A nanobody against a DUF7480 domain-containing protein

The target, a DUF7480 domain-containing protein from Enterobacterales: MVIKRYSALFFRGLTVPFVFLLAGCPGKGDQLQLDETTQVKLVSDSICFRITNPQDYQPAIISINLRGTPPKKQGFIDNPSLSIRSEQLCIPPSFYQFADNGKYIVDFVLTSAGNVDEPRKFVVGVGIDHGQVYNFPLTDKEILRPYGSIEVSE

The starting nanobody: EVQLQASGGGFVQPGGSLRLSCAASGSLSRFFVIGWFRQAPGKEREFVSAIRTVGRGTSYYADSVKGRFTISRDNSKNTVYLQMNSLRAEDTATYYCAPALGFHYGEAEAYWGQGTQVTVSS

Folding the sequences together gives this model.
């Protein structure tokens, strides 16, 4: 399997306010990682999420709720009986049944024994329409943005 | 339904210390990141510190508190702590704990509560 290496070389002389498009605010303290989102599709009878560069990451927490469920009423499952295989995290109907014409927000946290300081958090909008599974775009209230002292470019 | 309760504030002279507690009524693992925020009268709410509840518990600090404040957690007590040392007058504020999710749109406000007052004065 081909591993894409980071090229650490970034030496072209710097200069210039190309920065206004890409830079966050300097001096604002530590930065949280952004939430990731990904594509969802139906594979056989399971709803599957694409997980790029999965390494040894596995799901530690998953939360599946109808869109609009208040934060304090959202359900969470610790240590779900799910695994990442072939760059996919699949939710079979035996784990959770998504209703037709439903819109769900699915959160999951992946952890890695090899990368203990780098958990990955995903938030995905999952819609079902006449048995077809699709992504819907998330609002700023539905996907974690950095709290007010940290800005990041999308 | 999980609640977060901030406590431990008080009056202290400049250079003093206080330890704040953020007690959850359920497991901390239900949050990904819990943070401390503060608001002084007439000022906007400001991020202070945050800690991940998953993995090793990476800590995050605003520049204004680095080296003086330390955040920690005790999962067996479902509690996050903020140890505040070398306190200054500008640290005077009401301190709140909340999940670090969606502060701009009211999600943190579901957990905000009354906060705990810290007053640093000679």

The site consisted mostly of loops beside a few strands. Nanobody Phe32, in CDR1, lay against target Val109, Pro119 and Lys121. CDR2 met target Gln33, Val116 and Asp117, the adjoining framework followed target Lys28 through Leu32, and CDR3 reached target Lys72, Lys141 and Leu144.

All structures and binding changes here were predicted by computation, not observed in experiments. Numbering is sequential along each chain rather than by an antibody scheme, and residues belong to the nanobody unless marked as the target's. Each candidate was built from and compared with the incumbent, the best design so far.

1. Ser29 to Tyr and Arg30 to Tyr changed CDR1, where the serine grazed target Ile61 and Asp78, and the arginine target Phe76. The candidate ranked far lower, with no reliable binding pose. Two rings may have crowded this edge.

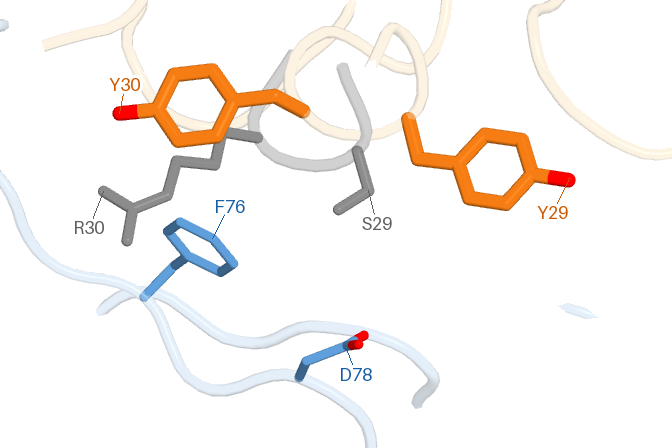
Ser29 to Tyr and Arg30 to Tyr near target Phe76 and Asp78, with old side chains gray, new ones orange and target residues blue. In every panel, a dashed line is a polar contact in that particular model; some don't hold up in repeat predictions, and the text doesn't count them.

2. Arg30 to Lys came with Phe32 to His, altering the light touch on target Phe76 and the ring on target Val109, Pro119 and Lys121. The pair was predicted to be harmful. The pose was uncertain, but polar histidine plausibly suited that largely nonpolar patch less well.

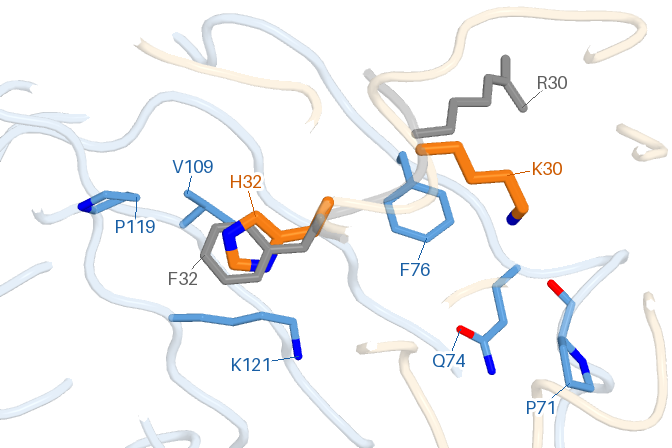
Arg30 to Lys and Phe32 to His, with target Phe76, Val109, Pro119 and Lys121.

3. Phe32 to Leu replaced the same ring, while Leu101 to Pro replaced a side chain resting on target Leu144. Predicted binding was much weaker, and no dependable pose emerged. Leucine offers less flat surface than phenylalanine and proline restricts the backbone, so either could have been responsible.

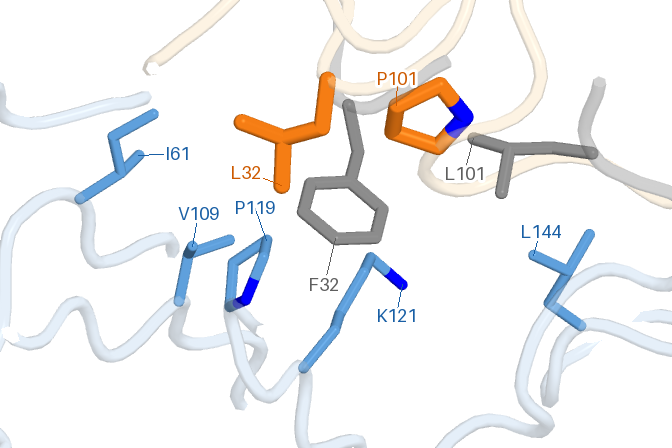
Phe32 to Leu and Leu101 to Pro, with target Val109, Pro119 and Leu144.

4. Ser29 to Asp, Leu101 to Tyr and Phe103 to Ile came together. Ser29 bordered target Asp78, Leu101 met target Leu144, and Phe103 had no consistent partner. The candidate underperformed in silico and could not be placed reliably. Repulsion between the aspartates may have contributed.

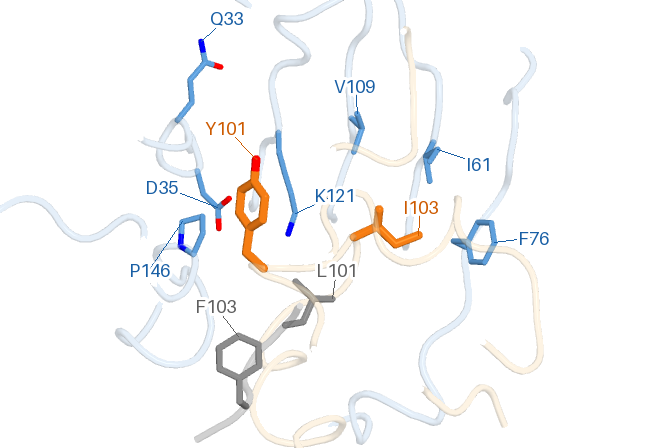
Leu101 to Tyr and Phe103 to Ile, with target Phe76, Lys121 and Pro146.

5. Phe32 to Tyr added a hydroxyl to the ring on target Val109, and Ala110 to Lys changed a residue whose backbone hydrogen-bonded to target Lys72. This ranked lower. Without a trustworthy pose, a poorly accommodated hydroxyl and repulsion between lysines remained only possibilities.

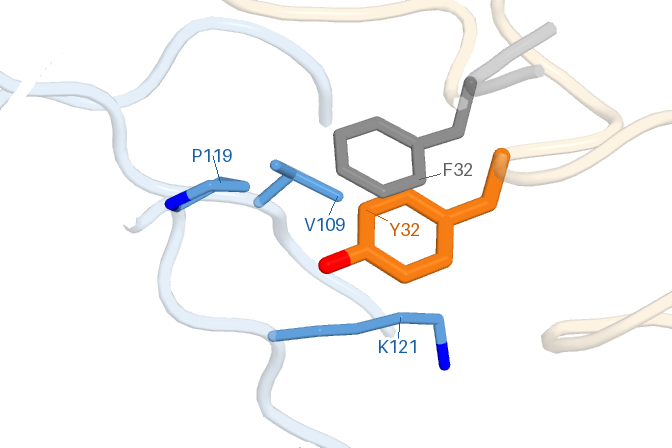
Phe32 to Tyr, with target Val109, Pro119 and Lys121.

6. Ala50 to Tyr enlarged a residue brushing target Tyr147, and Tyr111 to Lys removed a ring lying on target Lys72. The swaps were predicted to be very harmful. The pose was unresolved, perhaps reflecting crowding at position 50 or like charges meeting at 111.

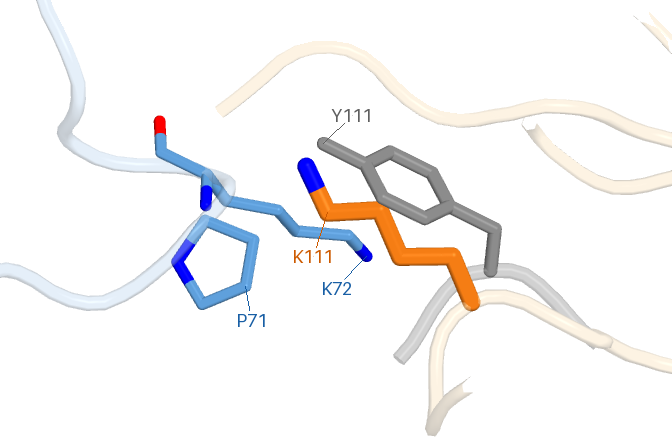
Tyr111 to Lys, with target Pro71 and Lys72.

7. Ser29 to Leu, beside target Ile61 and Asp78, accompanied His104 to Arg, at a position without regular contact. The candidate ranked far below the incumbent. No credible pose was available to explain why.

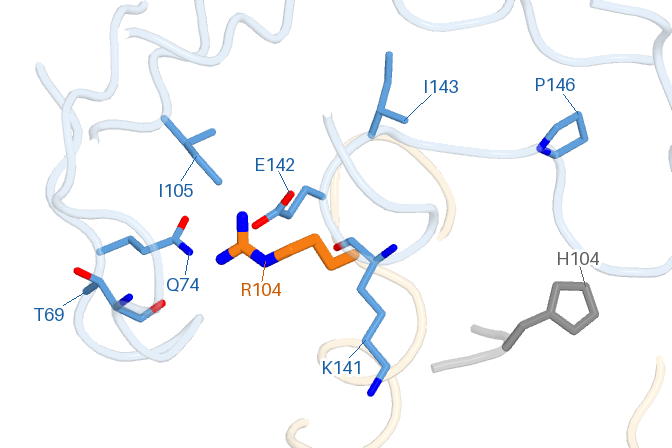
His104 to Arg, with target Gln74, Lys141 and Glu142.

8. Ser29 to Asp and Ser59 to Thr replaced serines that skimmed target Asp78 and Asp30, respectively. The candidate was predicted to bind more weakly. Its placement was uncertain, though a new acid near target Asp78 was again a possible cause.

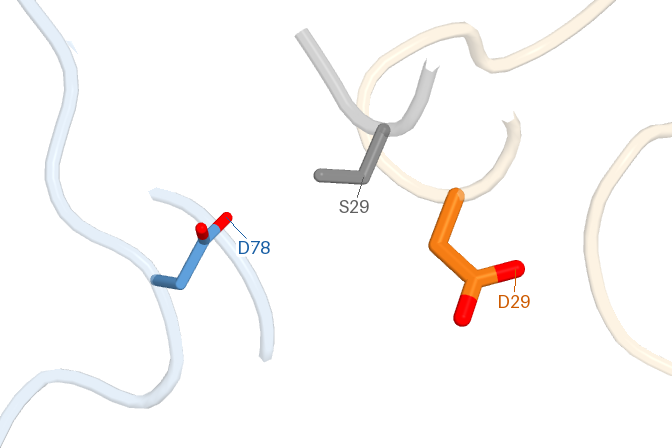
Ser29 to Asp, with target Asp78.

9. Arg52 to Gln and Arg56 to Gly removed two CDR2 charges. Arg52 had hydrogen-bonded to target Gln33 and the backbone of target Asp117, and touched target Pro119. Arg56 had leaned on target Val116 and formed a salt bridge with target Asp117. The candidate ranked higher and became the incumbent. In a shifted pose, Gln52 retained target Gln33 and Pro119, Gly56 made a backbone-to-backbone hydrogen bond with target Val116, and Thr58 took over the bond to target Asp117. Smaller residues probably let the backbones approach, offsetting the lost salt bridge.

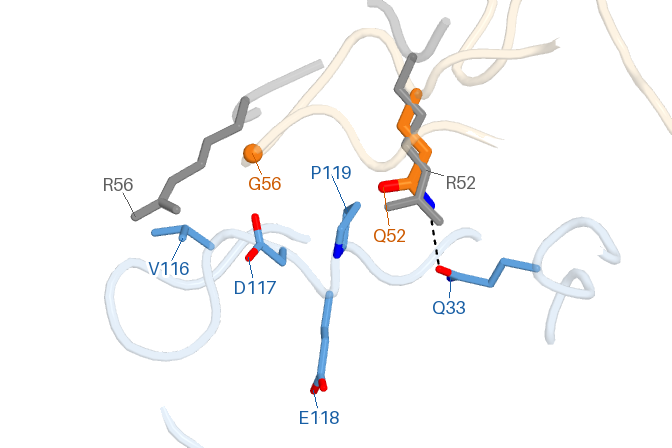
Arg52 to Gln and Arg56 to Gly, with target Gln33, Val116, Asp117 and Pro119.

10. Ser27 to Phe, Phe32 to His and Gly102 to Glu altered, respectively, a faint contact with target Asp78, the ring on the target Pro119 patch, and a faint contact with target Leu144. The candidate greatly underperformed in silico. The pose moved, Phe27 still only grazed its neighbor, and Glu102 found no steady partner. His32 kept target Val109 and Lys121 but lost Pro119, possibly part of the cost.

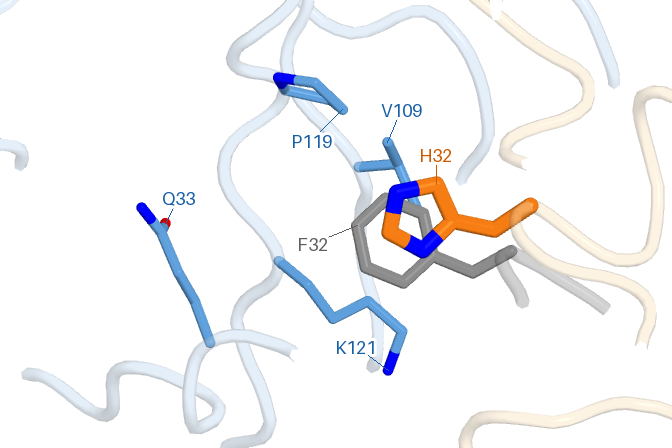
Phe32 to His, with target Val109, Pro119 and Lys121.

11. Leu28 to Ile, Phe103 to Arg and His104 to Tyr changed residues with no lasting contact, apart from His104 brushing target Met1. The set was predicted to be helpful and was carried forward. The nanobody shifted, but none of the new residues engaged the target steadily, so contacts did not explain the gain.

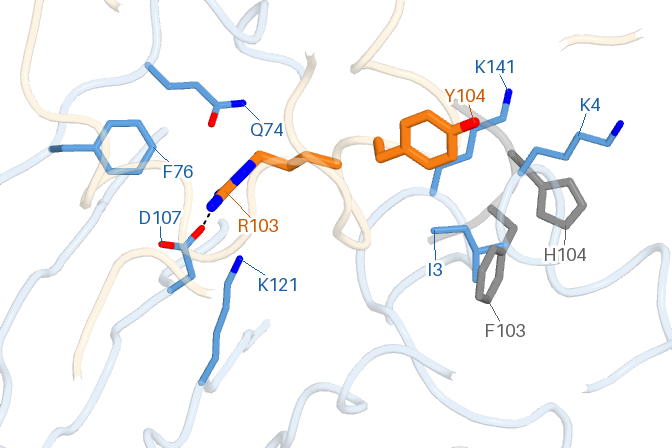
Phe103 to Arg and His104 to Tyr, with target Gln74, Phe76 and Lys141.

12. Ser29 to Phe replaced a serine that by now hydrogen-bonded to target Asp78, and Ala50 to Asp changed a residue just reaching target Leu32. Predicted binding was far weaker, with no convincing pose. Losing the hydroxyl or putting charge beside a leucine could each have hurt.

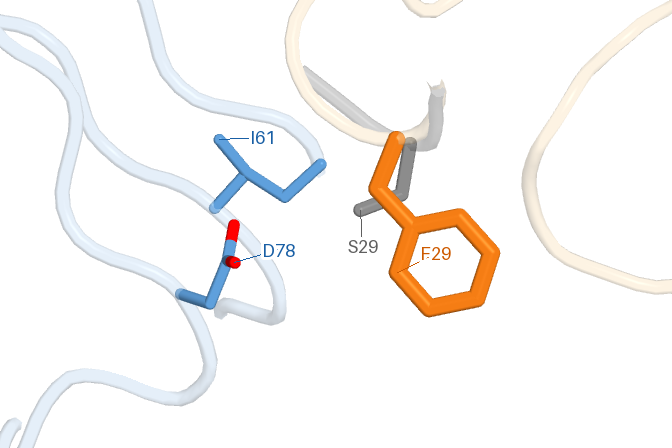
Ser29 to Phe, with target Ile61 and Asp78.

13. Gly102 to Thr and Tyr111 to Phe altered a slight touch on target Leu144 and the ring on target Lys72. The candidate ranked lower. Phe111 kept its contact, while Thr102 bonded to the backbone of target Arg145 and met target Tyr147. The shifted pose added other contacts but separated Gln52 from target Gln33, Val54 from target Thr111 and Tyr105 from target Lys141, apparently a poor trade.

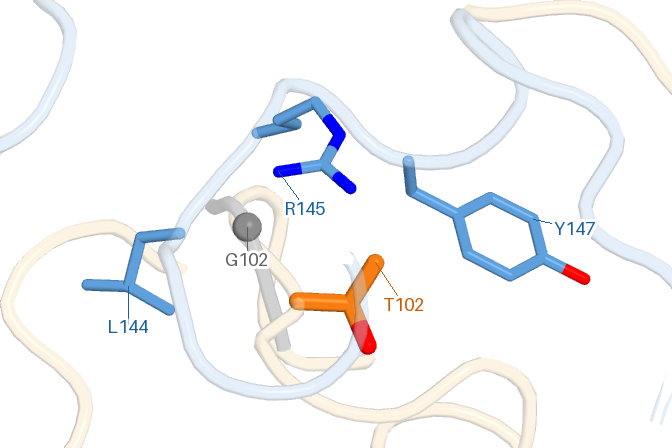
Gly102 to Thr, with target Leu144, Arg145 and Tyr147.

14. Gly55 to Thr changed a residue grazing target Val116, and Tyr105 to Asp removed a ring against target Asp140 and Lys141. These swaps were predicted to be strongly harmful. Thr55 gained nothing and Asp105 had no stable partner. The nanobody picked up target Pro146 and Tyr147, which probably could not repay the lost ring packing and Gln52's broken bond to target Gln33.

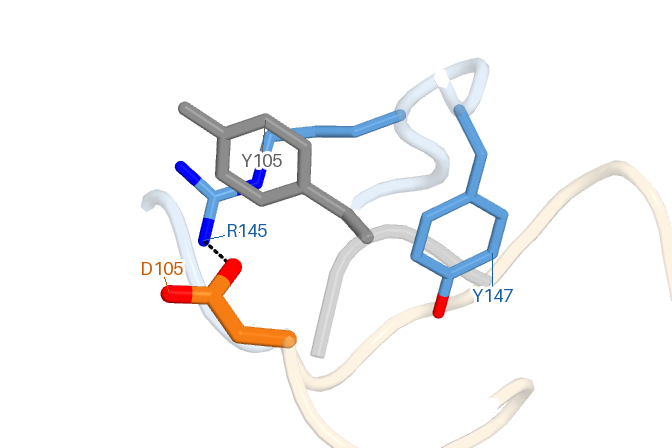
Tyr105 to Asp, with target Arg145 and Tyr147.

15. Leu101 to Ser shortened a side chain now lying on target Lys121, and Gly106 to Asp changed an unengaged position. The candidate was predicted to bind more tightly and became the incumbent. Ser101 only skimmed target Lys121, Asp106 replaced Tyr105 against target Lys141, and Ser29 lost its bond to target Asp78. An acid beside a lysine may have helped, although no salt bridge was seen.

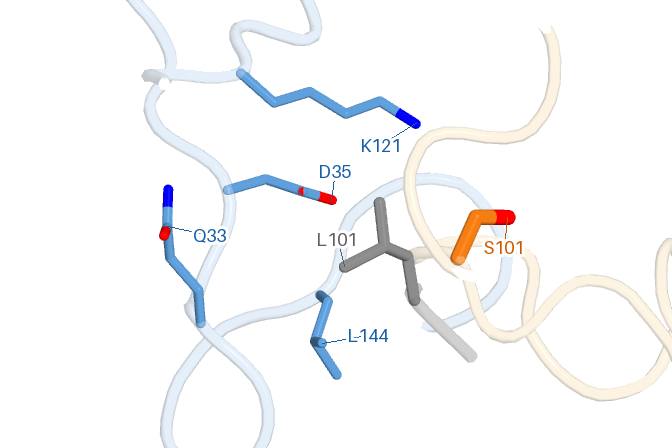
Leu101 to Ser, with target Lys121 and Leu144.

16. Phe32 to Tyr, Ser101 to Asn and Tyr105 to Val changed the ring on the target Pro119 patch, a light contact with target Lys121, and a now unpartnered residue. The candidate ranked far lower. Tyr32 kept the ring's contacts, Asn101 engaged target Leu144 and Arg145, and Val105 met target Lys141. However, the pose moved and Gln52 again lost target Gln33, suggesting that new CDR3 contacts came at CDR2's expense.

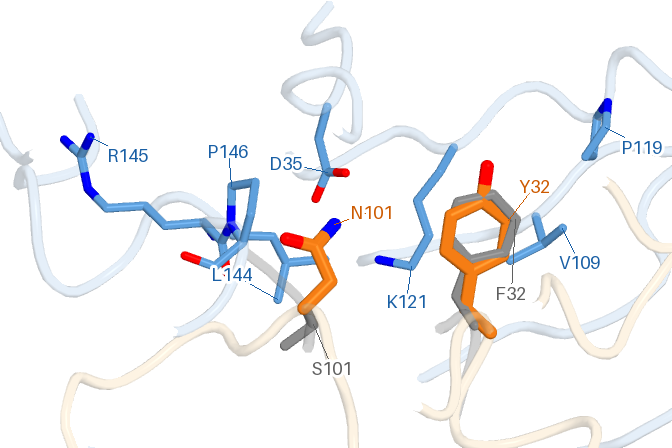
Phe32 to Tyr and Ser101 to Asn, with target Pro119, Leu144 and Arg145.

Candidate 15 was the best overall, ranking far above the start with a confidently predicted interface. It combined the swaps of candidates 9, 11 and 15: EVQLQASGGGFVQPGGSLRLSCAASGSISRFFVIGWFRQAPGKEREFVSAIQTVGGGTSYYADSVKGRFTISRDNSKNTVYLQMNSLRAEDTATYYCAPASGRYYDEAEAYWGQGTQVTVSS

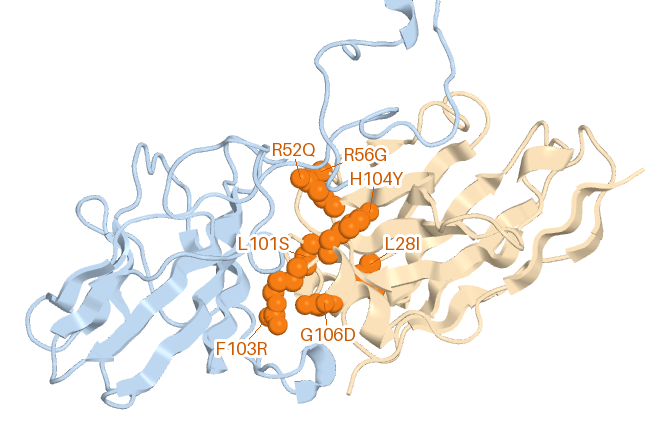
The final complex, with the target pale blue, the nanobody pale orange and side chains differing from the start as orange spheres.

The predictions favored phenylalanine at 32 against target Val109, Pro119 and Lys121. In CDR2 they favored neutral Gln52 bonding to target Gln33, together with compact Gly56 against the backbone of target Val116, while Val54 touched target Pro119. The framework also carried the modelled interface, though these residues were never varied: aromatic Tyr60 covered target Asp30 through Leu32, Asp63 met target Lys28, and Tyr61's backbone and positive Lys66 held target Asp30.

In CDR3 the predictions favored small Ser101 and complementary charges, with Arg103 ultimately bonding to target Gln74 beside target Glu142, and Asp106 against target Lys141. Ala110's backbone and Tyr111's ring held target Lys72. Candidates were disfavored when they replaced Phe32, put bulk or acid at 29 or 50, or gained CDR3 contacts while losing the bond to target Gln33. Because swaps always came in groups, these preferences remained inferences about individual residues.